On this target, the residue that stands out is a tryptophan lying among helices, a broad, flat, greasy surface in a neighbourhood that also carries charge. The target is an HTH marR-type domain-containing protein from Novosphingobium, a member of a family best known for DNA-binding regulators. The binder is a nanobody, a single antibody domain that makes contact largely through three loops, CDR1 to CDR3. Numbering runs sequentially along each chain.

Target sequence: MPRDDLTFRRRSEISDLAFTLLGGRVAARDFLLGPVPDHACTVLEIATGSSIGQAQITSMLWKIAARRVRRYQ

Starting binder sequence: QVQLQESGGGLVQAGGSLRLSCAGSGRSISNMSVAWFRQAPGKEREFVSSINPNGSSKVYRDSVKGRFTIARDNAANAVYLQMNSLKPEDTAVYYCAARDKYTGEFYWGQGTQVTVSS

Structure prediction before any mutation:
Amino acid sequence: MPRDDLTFRRRSEISDLAFTLLGGRVAARDFLLGPVPDHACTVLEIATGSSIGQAQITSMLWKIAARRVRRYQ
Amino acid sequence: QVQLQESGGGLVQAGGSLRLSCAGSGRSISNMSVAWFRQAPGKEREFVSSINPNGSSKVYRDSVKGRFTIARDNAANAVYLQMNSLKPEDTAVYYCAARDKYTGEFYWGQGTQVTVSS
């Protein structure tokens, strides 16, 4: 698969997930366009640049959503 | 309300296979994104894999890619995690979580123990 097609596919996947897990378009955009600590790139650029980056940002989104709905121990 | 119940865990030798199920009850989970997490004793719960509602997007943590496969069967109201080539470091309680795309509701299952012996 050409690199541009993978980047486009990952963009669609992570954008849809961010919308789902953060509860709307504005929250998703603000997250995806935000900075990554120690990097000169956005969250979206990390998520779309590699499968490892996609997994890292996906994990982060799920953890954020889970923390908003805390489970009592 | 949705209730999630994991099953399929157990004791298996290294190199073996298990298939975990996350069954929804109460209502359909077909419009929900579903993820598997796992937690080993003394460690934080970590992401394993996720699948979107129609199954077109599947994501795996790097350490399980190529060994684990996530799938869903919306007619059965369930999500599965096929775990092959199991290693002792895969030992953990496995949990499923679901997020409703439209309402924002979030659910956890109670977990199923997977133990991989060498």
């Amino acid at each position: 698969m050409p690199r541009d097609d993978l980047t486009f596919r990952r963009r669609s996947e992570i954008s849809d997930l961010a919308f789902t897990l953060l509860g709307g378009r504005v929250a998703a955009r603000d997250f995806l366009l935000g900075p990554v600590p120690d990097h000169a790139c956005t969250v979206l650029e990390i998520a779309t640049g590699s499968s490892i980056g996609q997994a890292q940002i996906t994990s982060m989104l799920w953890k954020i959503a889970a923390r908003r709905v805390r489970r009592y121990q | 309300q949705v209730q999630l119940q994991e099953s399929g865990g157990g004791l298996v030798q290294a190199g073996g296979s298990l298939r975990l199920s996350c069954a929804g009850s109460g209502r359909s989970i077909s419009n929900m994104s579903v993820a598997w997490f796992r937690q080993a004793p003394g460690k934080e719960r970590e992401f394993v894999s996720s699948i979107n509602p129609n199954g077109s997007s599947k994501v795996y943590r790097d350490s399980v890619k190529g060994r684990f496969t996530i799938a869903r069967d919306n007619a059965a109201n369930a999500v599965y995690l096929q775990m092959n080539s199991l290693k002792p470091e895969d030992t953990a309680v496995y949990y499923c979580a679901a997020r409703d795309k439209y309402t924002g509701e979030f659910y956890w299952g109670q977990g199923t123990q997977v133990t991989v012996s060498s």

The tryptophan is the target's Trp62. In the starting model, the binder surrounds it with Ser33 and Ala35 from CDR1, Phe37 and Phe47 from the framework, Ser50 from CDR2, and Arg99 and Phe106 from CDR3. At the edges, Ser57 hydrogen-bonds to the target's Glu13, and Lys101 lies against its Thr20. Structures and binding effects alike are presumably reasonable guesses from a structure prediction model; none is a measured result. Each round below changes the best design so far.

## Round 1: position 56

Does Ser56→Leu in CDR2 leave predicted binding intact?

Result: Yes, it is essentially untouched in the prediction, and Ser56 stays. The serine sits at the rim, only grazing the target's Arg9 and Glu13; the leucine just grazes Glu13. A greasy side chain probably gains little where it has so little to cover.

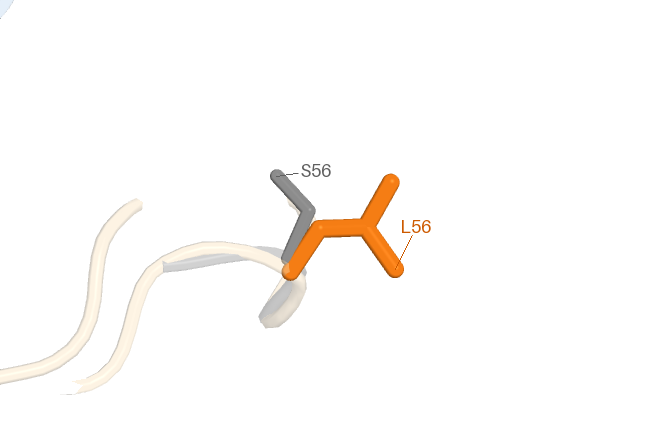
Close-up of Ser56→Leu, with the old side chain gray and the new one orange; the target would be blue, but none of its residues is close enough to be drawn. Only one of the repeated predictions is pictured each time, with dashes for its possible hydrogen bonds; the text follows the consensus of the predictions, so the two can differ.

## Round 2: position 106

Is predicted binding to the target preserved, improved, or reduced following Phe106→Trp in CDR3?

Result: Reduced, by a large margin, so Phe106 stays. The phenylalanine nestles against the target's Trp62, Ala65, Ala66 and Val69. With tryptophan, the model no longer places the complex with confidence. The larger ring system is perhaps too big for this patch.

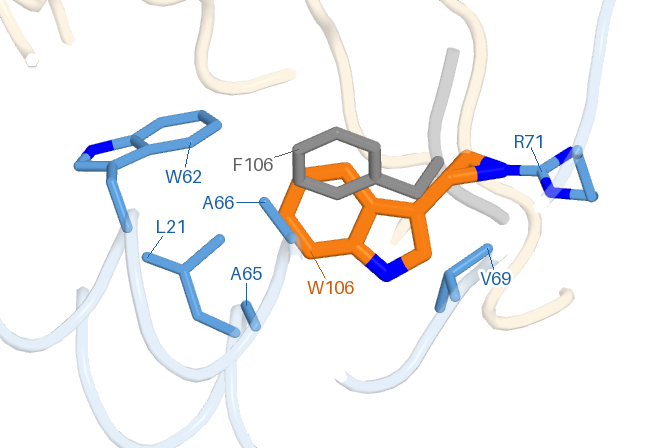
Close-up of Phe106→Trp, with the target's Leu21, Trp62, Ala65, Ala66, Val69 and Arg71.

## Round 3: position 101

Quick question: does Lys101→Arg in CDR3 make the binder bind the target better?

Result: Yes, predicted binding goes up, and Arg101 is carried forward. The lysine rests against the target's Thr20. The arginine keeps that contact, adds a hydrogen bond to Thr20 and reaches Phe19. Its wider, flatter charged group offers more ways to hydrogen-bond, which may be the advantage.

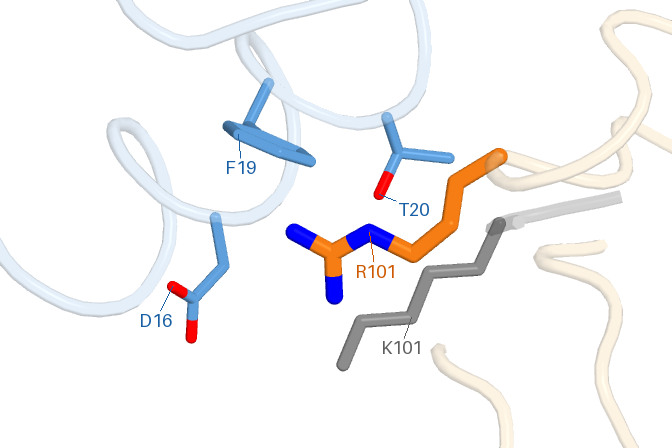
Close-up of Lys101→Arg, with the target's Asp16, Phe19 and Thr20.

## Round 4: position 106 again

Is Phe106→Tyr likely to be harmful to binding?

Result: Yes, likely very harmful according to the prediction, and Phe106 remains. The model loses its confident placement, so there are no reliable new contacts to read. Tyrosine is nearly the same size as phenylalanine, which points to its added hydroxyl: a polar group probably sits poorly against alanines and a valine.

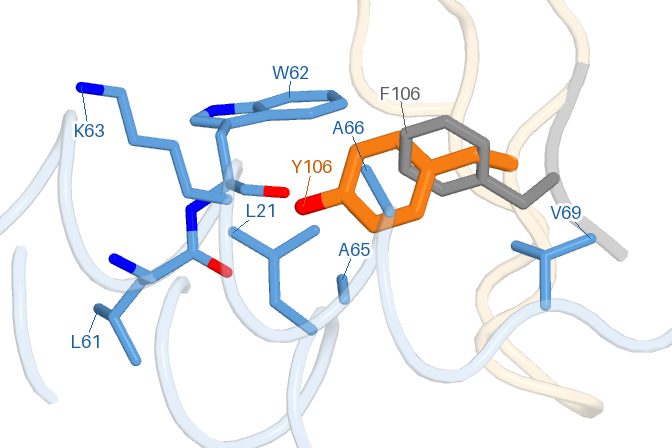
Close-up of Phe106→Tyr, laid onto the earlier design's pose, with the target's Leu21, Leu61, Trp62, Lys63, Ala65, Ala66 and Val69.

## Round 5: position 34

Does Val34→Met in CDR1 bring about stronger predicted binding than that of the best design so far?

Result: Yes, stronger binding is predicted, and Met34 joins Arg101 in the design. Position 34 lies mostly behind the contact surface: valine and methionine alike only brush the target's Trp62. The listed contacts therefore don't explain the gain.

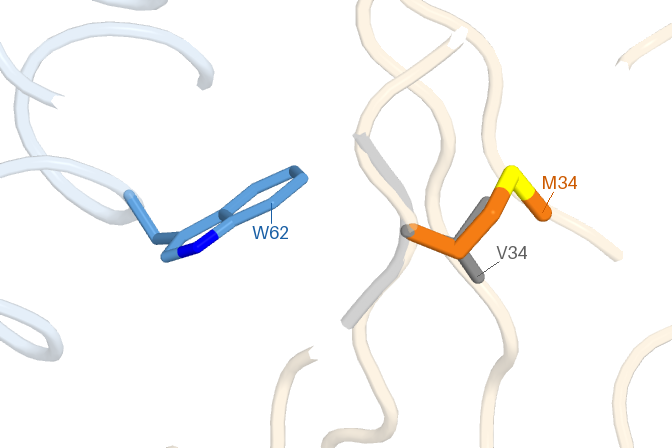
Close-up of Val34→Met, with the target's Trp62.

## Round 6: positions 59, 101 and 104

Do Val59→Phe in CDR2 and Arg101→His and Gly104→Trp in CDR3, made together, leave predicted binding intact?

Result: No, the trio is predicted to impair binding, and all three are dropped. Phe59 gains the target's Glu13 and Leu17 but loses Ala55. His101 keeps Thr20 but gives up a salt bridge with Asp16, while Trp104 newly meets Thr20 and Gly23. Ser50 and Lys65 also gain hydrogen bonds. More contact does not bring a better prediction here, and the mutations cannot be judged separately.

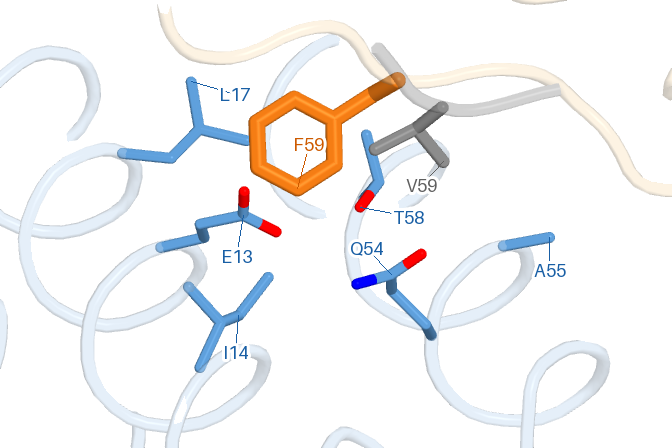
Close-up of Val59→Phe, with the target's Glu13, Ile14, Leu17, Gln54, Ala55 and Thr58.

## Round 7: position 33

Is predicted binding preserved, improved, or reduced following Ser33→Lys in CDR1?

Result: Reduced, and severely, so Ser33 stays. The small serine lies against the target's Trp62. With lysine, the model cannot settle on a trustworthy arrangement. A long, charged side chain is probably costly to bury beside that large aromatic surface.

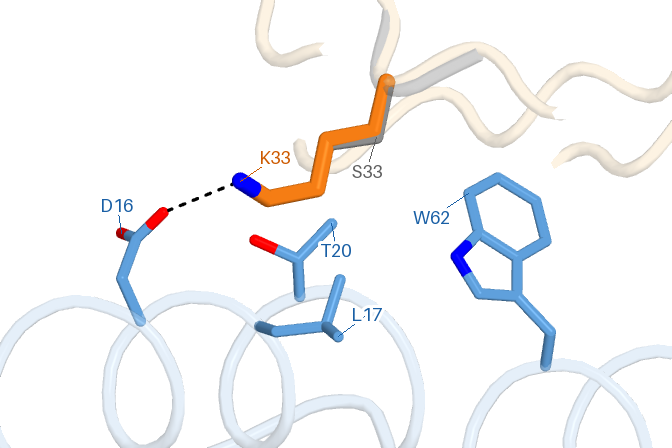
Close-up of Ser33→Lys, with the target's Asp16, Leu17, Thr20 and Trp62.

## Round 8: positions 33, 34 and 106

Quick question: do Ser33→Arg and Met34→Leu in CDR1, together with Phe106→Gly in CDR3, make the binder bind the target better?

Result: No, it is predicted to bind far worse, and the design is unchanged. Confidence in the placement is lost at all three positions. The combination puts a charge beside Trp62 and removes the phenylalanine's whole ring, either of which could hurt; the round cannot apportion the damage.

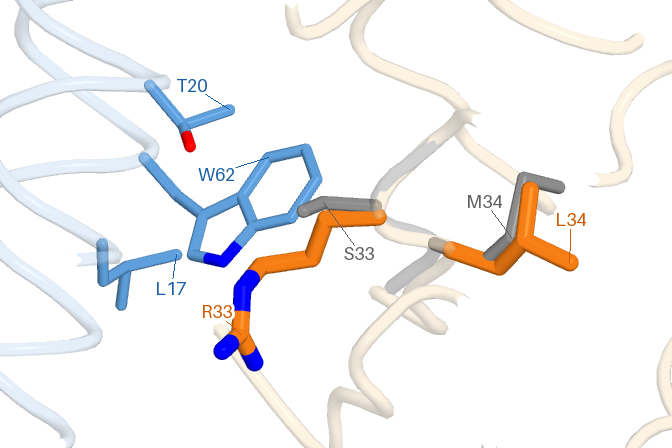
Close-up of Ser33→Arg and Met34→Leu, laid onto the earlier design's pose, with the target's Leu17, Thr20 and Trp62.

## Round 9: positions 33, 53 and 99

Are Ser33→Val in CDR1, Pro53→Leu in CDR2 and Arg99→Lys in CDR3, taken together, likely to be harmful to binding?

Result: No, likely beneficial by the prediction, and all three are carried forward. Val33 keeps the target's Trp62 and adds Leu17 and Thr20. Lys99 retains the hydrogen bonds to the backbone of Thr20 and Leu21, though it gives up contact with Trp62. Position 53 has no steady contact before or after. Valine's greasier surface plausibly suits Trp62, but the gain belongs to the set.

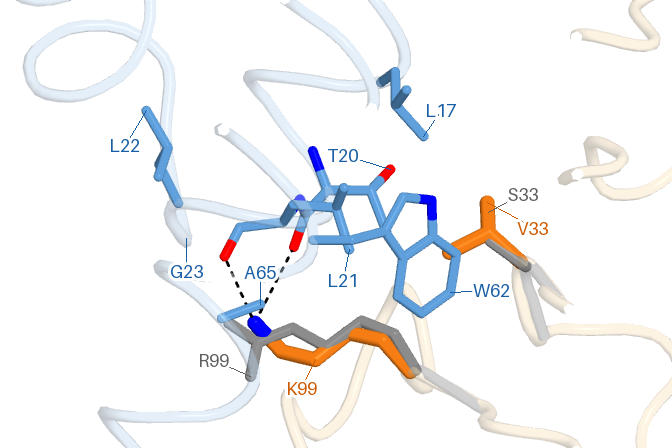
Close-up of Arg99→Lys and Ser33→Val, with the target's Leu17, Thr20, Leu21, Leu22, Gly23, Trp62 and Ala65.

## Round 10: position 106, leucine

Does Phe106→Leu bring about stronger predicted binding than that of the best design so far?

Result: No, binding is predicted to weaken, and Phe106 stays. Leucine still meets the target's Trp62, Ala66 and Val69 but loses Ala65. Nearby, Lys99 gains contact with Trp62 while Ser50 loses it. Leucine is greasy too, so what it lacks is probably the flat aromatic ring.

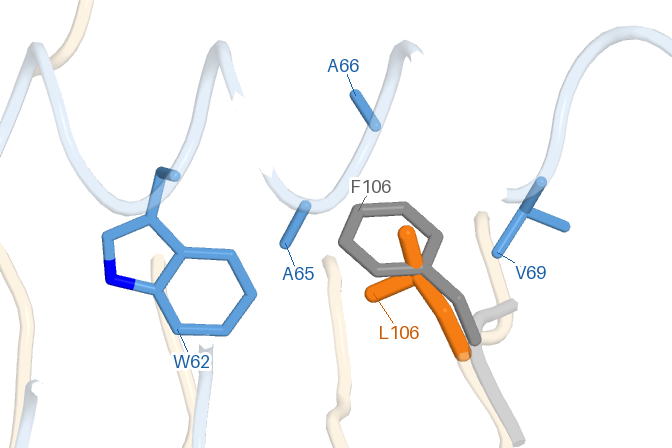
Close-up of Phe106→Leu, with the target's Trp62, Ala65, Ala66 and Val69.

## Round 11: position 106, tyrosine

Does Phe106→Tyr, now tried in the updated design, leave predicted binding intact?

Result: No, it is predicted to impair binding, though less drastically than in round 4. Phe106 is kept. This time tyrosine touches the same four target residues as phenylalanine, so the contact list doesn't explain the loss. The hydroxyl's poor fit with greasy surroundings remains a reasonable inference.

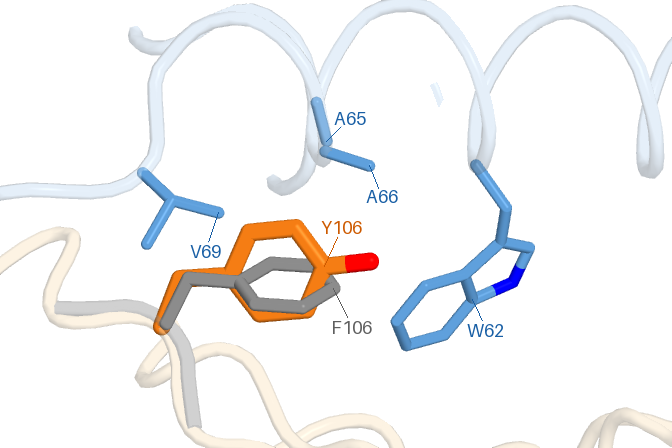
Close-up of Phe106→Tyr, with the target's Trp62, Ala65, Ala66 and Val69.

## Round 12: positions 56, 57 and 106

Is predicted binding preserved, improved, or reduced following Ser56→Lys and Ser57→Gly in CDR2 with Phe106→Asn in CDR3?

Result: Reduced, by a large margin, and none is kept. Beforehand, Ser56's backbone hydrogen-bonds to the target's Arg9, Ser57 hydrogen-bonds to Glu13, and Phe106 covers the greasy patch. Afterwards no placement is reliable. Asparagine is polar where phenylalanine was greasy, a likely contributor, but the three effects remain entangled.

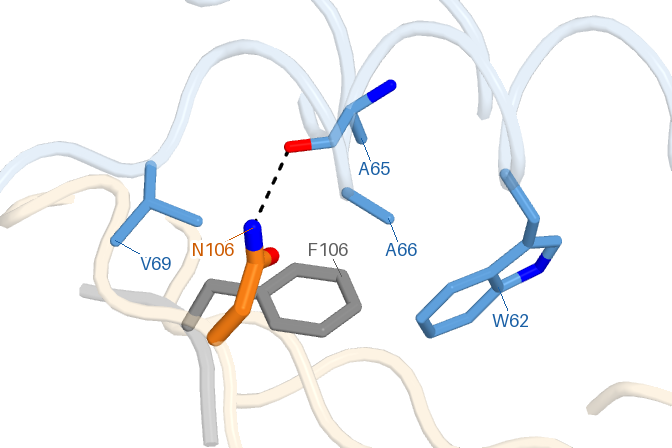
Close-up of Phe106→Asn, with the target's Trp62, Ala65, Ala66 and Val69.

## Round 13: position 57

Quick question: does Ser57→Thr in CDR2 make the binder bind the target better?

Result: No, predicted binding stays about the same, and Ser57 is retained. Both residues touch the target's Glu13 and hydrogen-bond to it. Threonine keeps the hydroxyl and adds only a methyl group, which probably accounts for the tie.

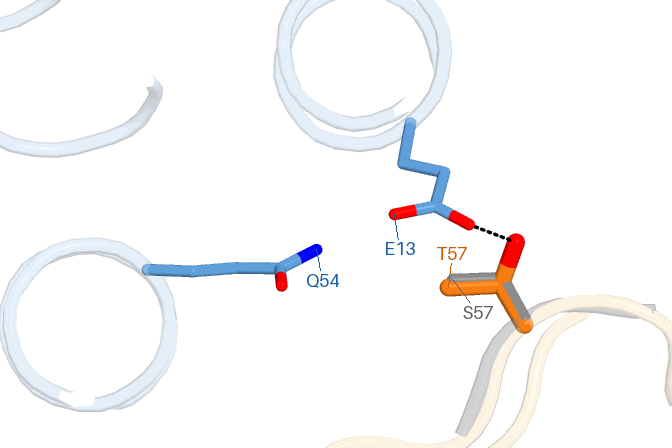
Close-up of Ser57→Thr, with the target's Glu13 and Gln54.

## Round 14: position 56, tyrosine

Is Ser56→Tyr likely to be harmful to binding?

Result: No, likely neutral in the prediction, and Ser56 stays. The backbone hydrogen bond to the target's Arg9 disappears, and tyrosine makes only slight contact with Glu13. Since the prediction hardly moves, that bond seems to count for little at this rim position.

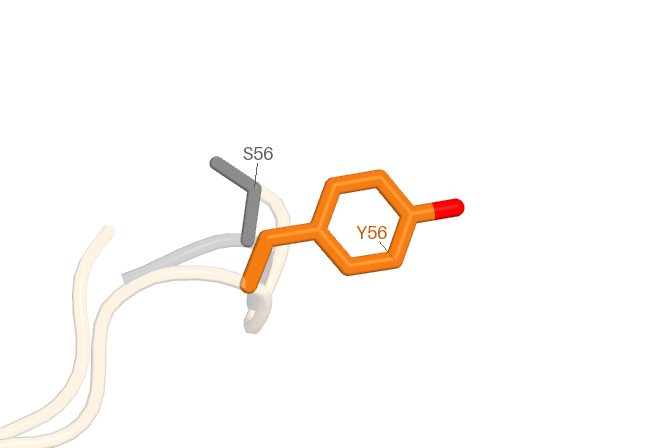
Close-up of Ser56→Tyr; no target residue is close enough to be drawn.

## Round 15: position 101, lysine

Does Arg101→Lys, the reverse of round 3, bring about stronger predicted binding than that of the best design so far?

Result: No; predicted binding matches it, and Arg101 stays. Lysine keeps the target's Thr20 but loses the hydrogen bond to it and the contact with Phe19. Arginine's earlier advantage is not seen in this updated design. Both residues carry a positive charge, which may be what matters most near Asp16.

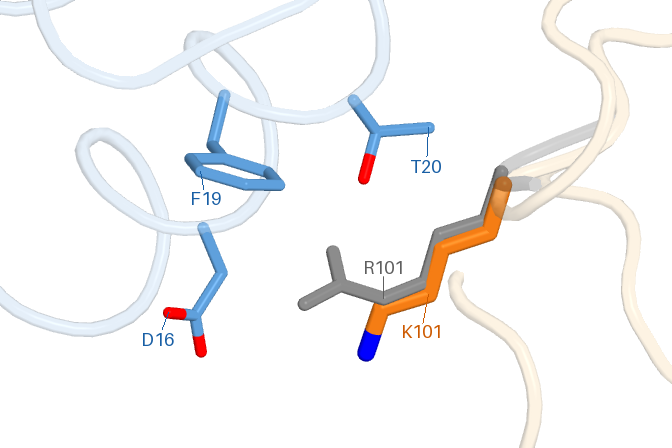
Close-up of Arg101→Lys, with the target's Asp16, Phe19 and Thr20.

## Round 16: position 50

Does Ser50→Trp in CDR2 leave predicted binding intact?

Result: No, it is predicted to impair binding badly, and Ser50 stays. Serine touches only the target's Trp62; tryptophan also reaches Glu13, Leu17 and Thr58. Yet Val33 loses Leu17, Ser57 loses its hydrogen bond to Glu13, and Val59 loses Ala55. The bulky side chain probably disturbs its neighbours more than its own contacts repay.

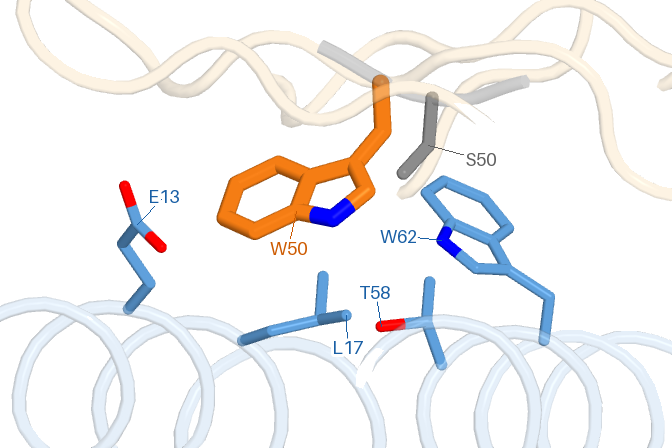
Close-up of Ser50→Trp, with the target's Glu13, Leu17, Thr58 and Trp62.

## Round 17: position 106, glycine

Is predicted binding preserved, improved, or reduced following Phe106→Gly?

Result: Reduced, so Phe106 stays. Glycine has no side chain to cover the patch and only skims the target's Val69. Lys99 moves onto Trp62 but loses its hydrogen bond to the backbone of Thr20. The missing greasy ring is the likeliest reason.

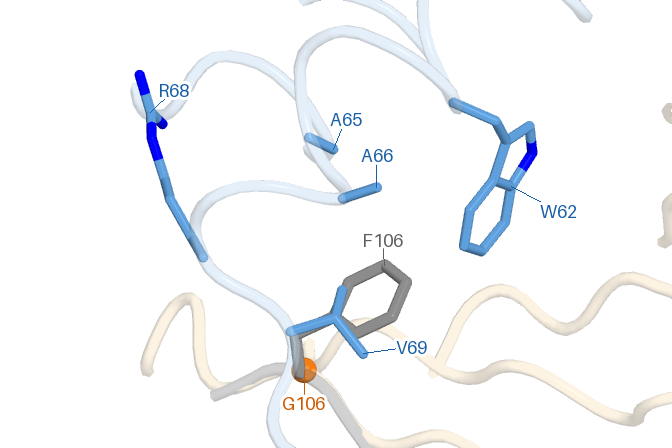
Close-up of Phe106→Gly, with the target's Trp62, Ala65, Ala66, Arg68 and Val69.

## Round 18: positions 35, 56 and 106

Quick question: do Ala35→Val in CDR1, Ser56→Arg in CDR2 and Phe106→Ser in CDR3 together make the binder bind the target better?

Result: No, it is predicted to bind far worse, and all three are set aside. Val35 still meets the target's Trp62, and Arg56 keeps the backbone hydrogen bond to Arg9. Ser106 retains only Val69, and Lys99 loses both its hydrogen bonds. Losing the phenylalanine's greasy surface is a plausible cause, though the mutations came as a set.

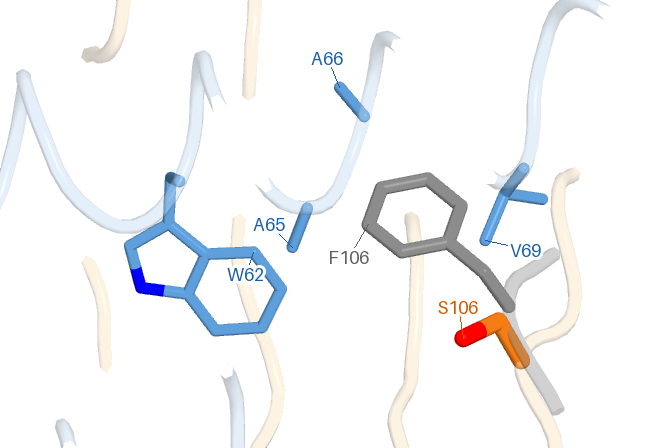
Close-up of Phe106→Ser, with the target's Trp62, Ala65, Ala66 and Val69.

## Round 19: position 99

Is Lys99→Leu in CDR3 likely to be harmful to binding?

Result: Yes, likely harmful by the prediction, and Lys99 stays. Leucine lies against the target's Thr20 and Leu21 but cannot replace lysine's hydrogen bonds to their backbone. Val33 also loses Leu17, and Arg101 loses Phe19. A side chain with no polar group is probably a poor match here.

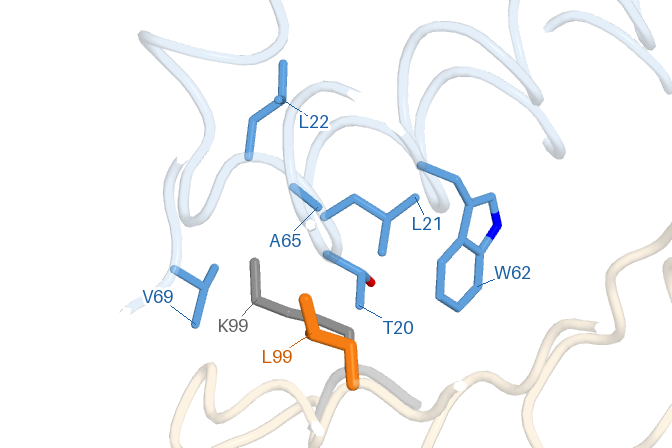
Close-up of Lys99→Leu, with the target's Thr20, Leu21, Leu22, Trp62, Ala65 and Val69.

## The best design overall

The best design is the one formed in round 9. It carries Val33, Met34, Leu53, Lys99 and Arg101, and is predicted to bind far better than the start.

Final binder sequence: QVQLQESGGGLVQAGGSLRLSCAGSGRSISNMVMAWFRQAPGKEREFVSSINLNGSSKVYRDSVKGRFTIARDNAANAVYLQMNSLKPEDTAVYYCAAKDRYTGEFYWGQGTQVTVSS

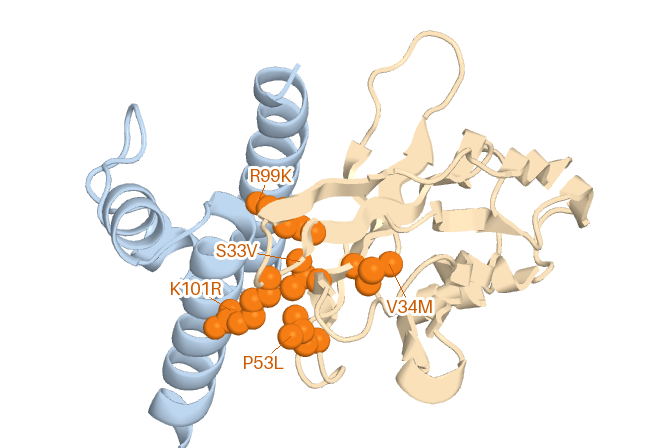
The whole final complex, target pale blue and binder pale orange, with the side chains that differ from the start as orange spheres.

## What this target wants from a binder

The predictions favor a greasy, closely fitted surface around the target's Trp62, with polar and charged groups at its edge. Phe106 is the clearest requirement. Tryptophan, tyrosine, leucine and glycine each do worse there on their own, so the site appears to want an aromatic ring that is neither larger nor more polar.

Around it, position 33 favors something small and uncharged. Lysine alone is heavily penalized, while valine's benefit comes only as part of a set. Position 50 should stay small, since tryptophan there disrupts its neighbours. Methionine at 34 helps, for reasons the contacts don't show.

Towards the target's Thr20 and Leu21, position 99 needs a side chain that can hydrogen-bond to the backbone: lysine beats leucine, though lysine and arginine are never compared alone. Position 101 suits a positive charge, with arginine ahead of lysine in one design and level with it in another. At 57, serine and threonine serve equally well beside Glu13.

Position 56 is forgiving and offers little to gain. The main things to avoid are charge pressed against Trp62, polar groups in Phe106's place, and bulk added merely to collect more contacts.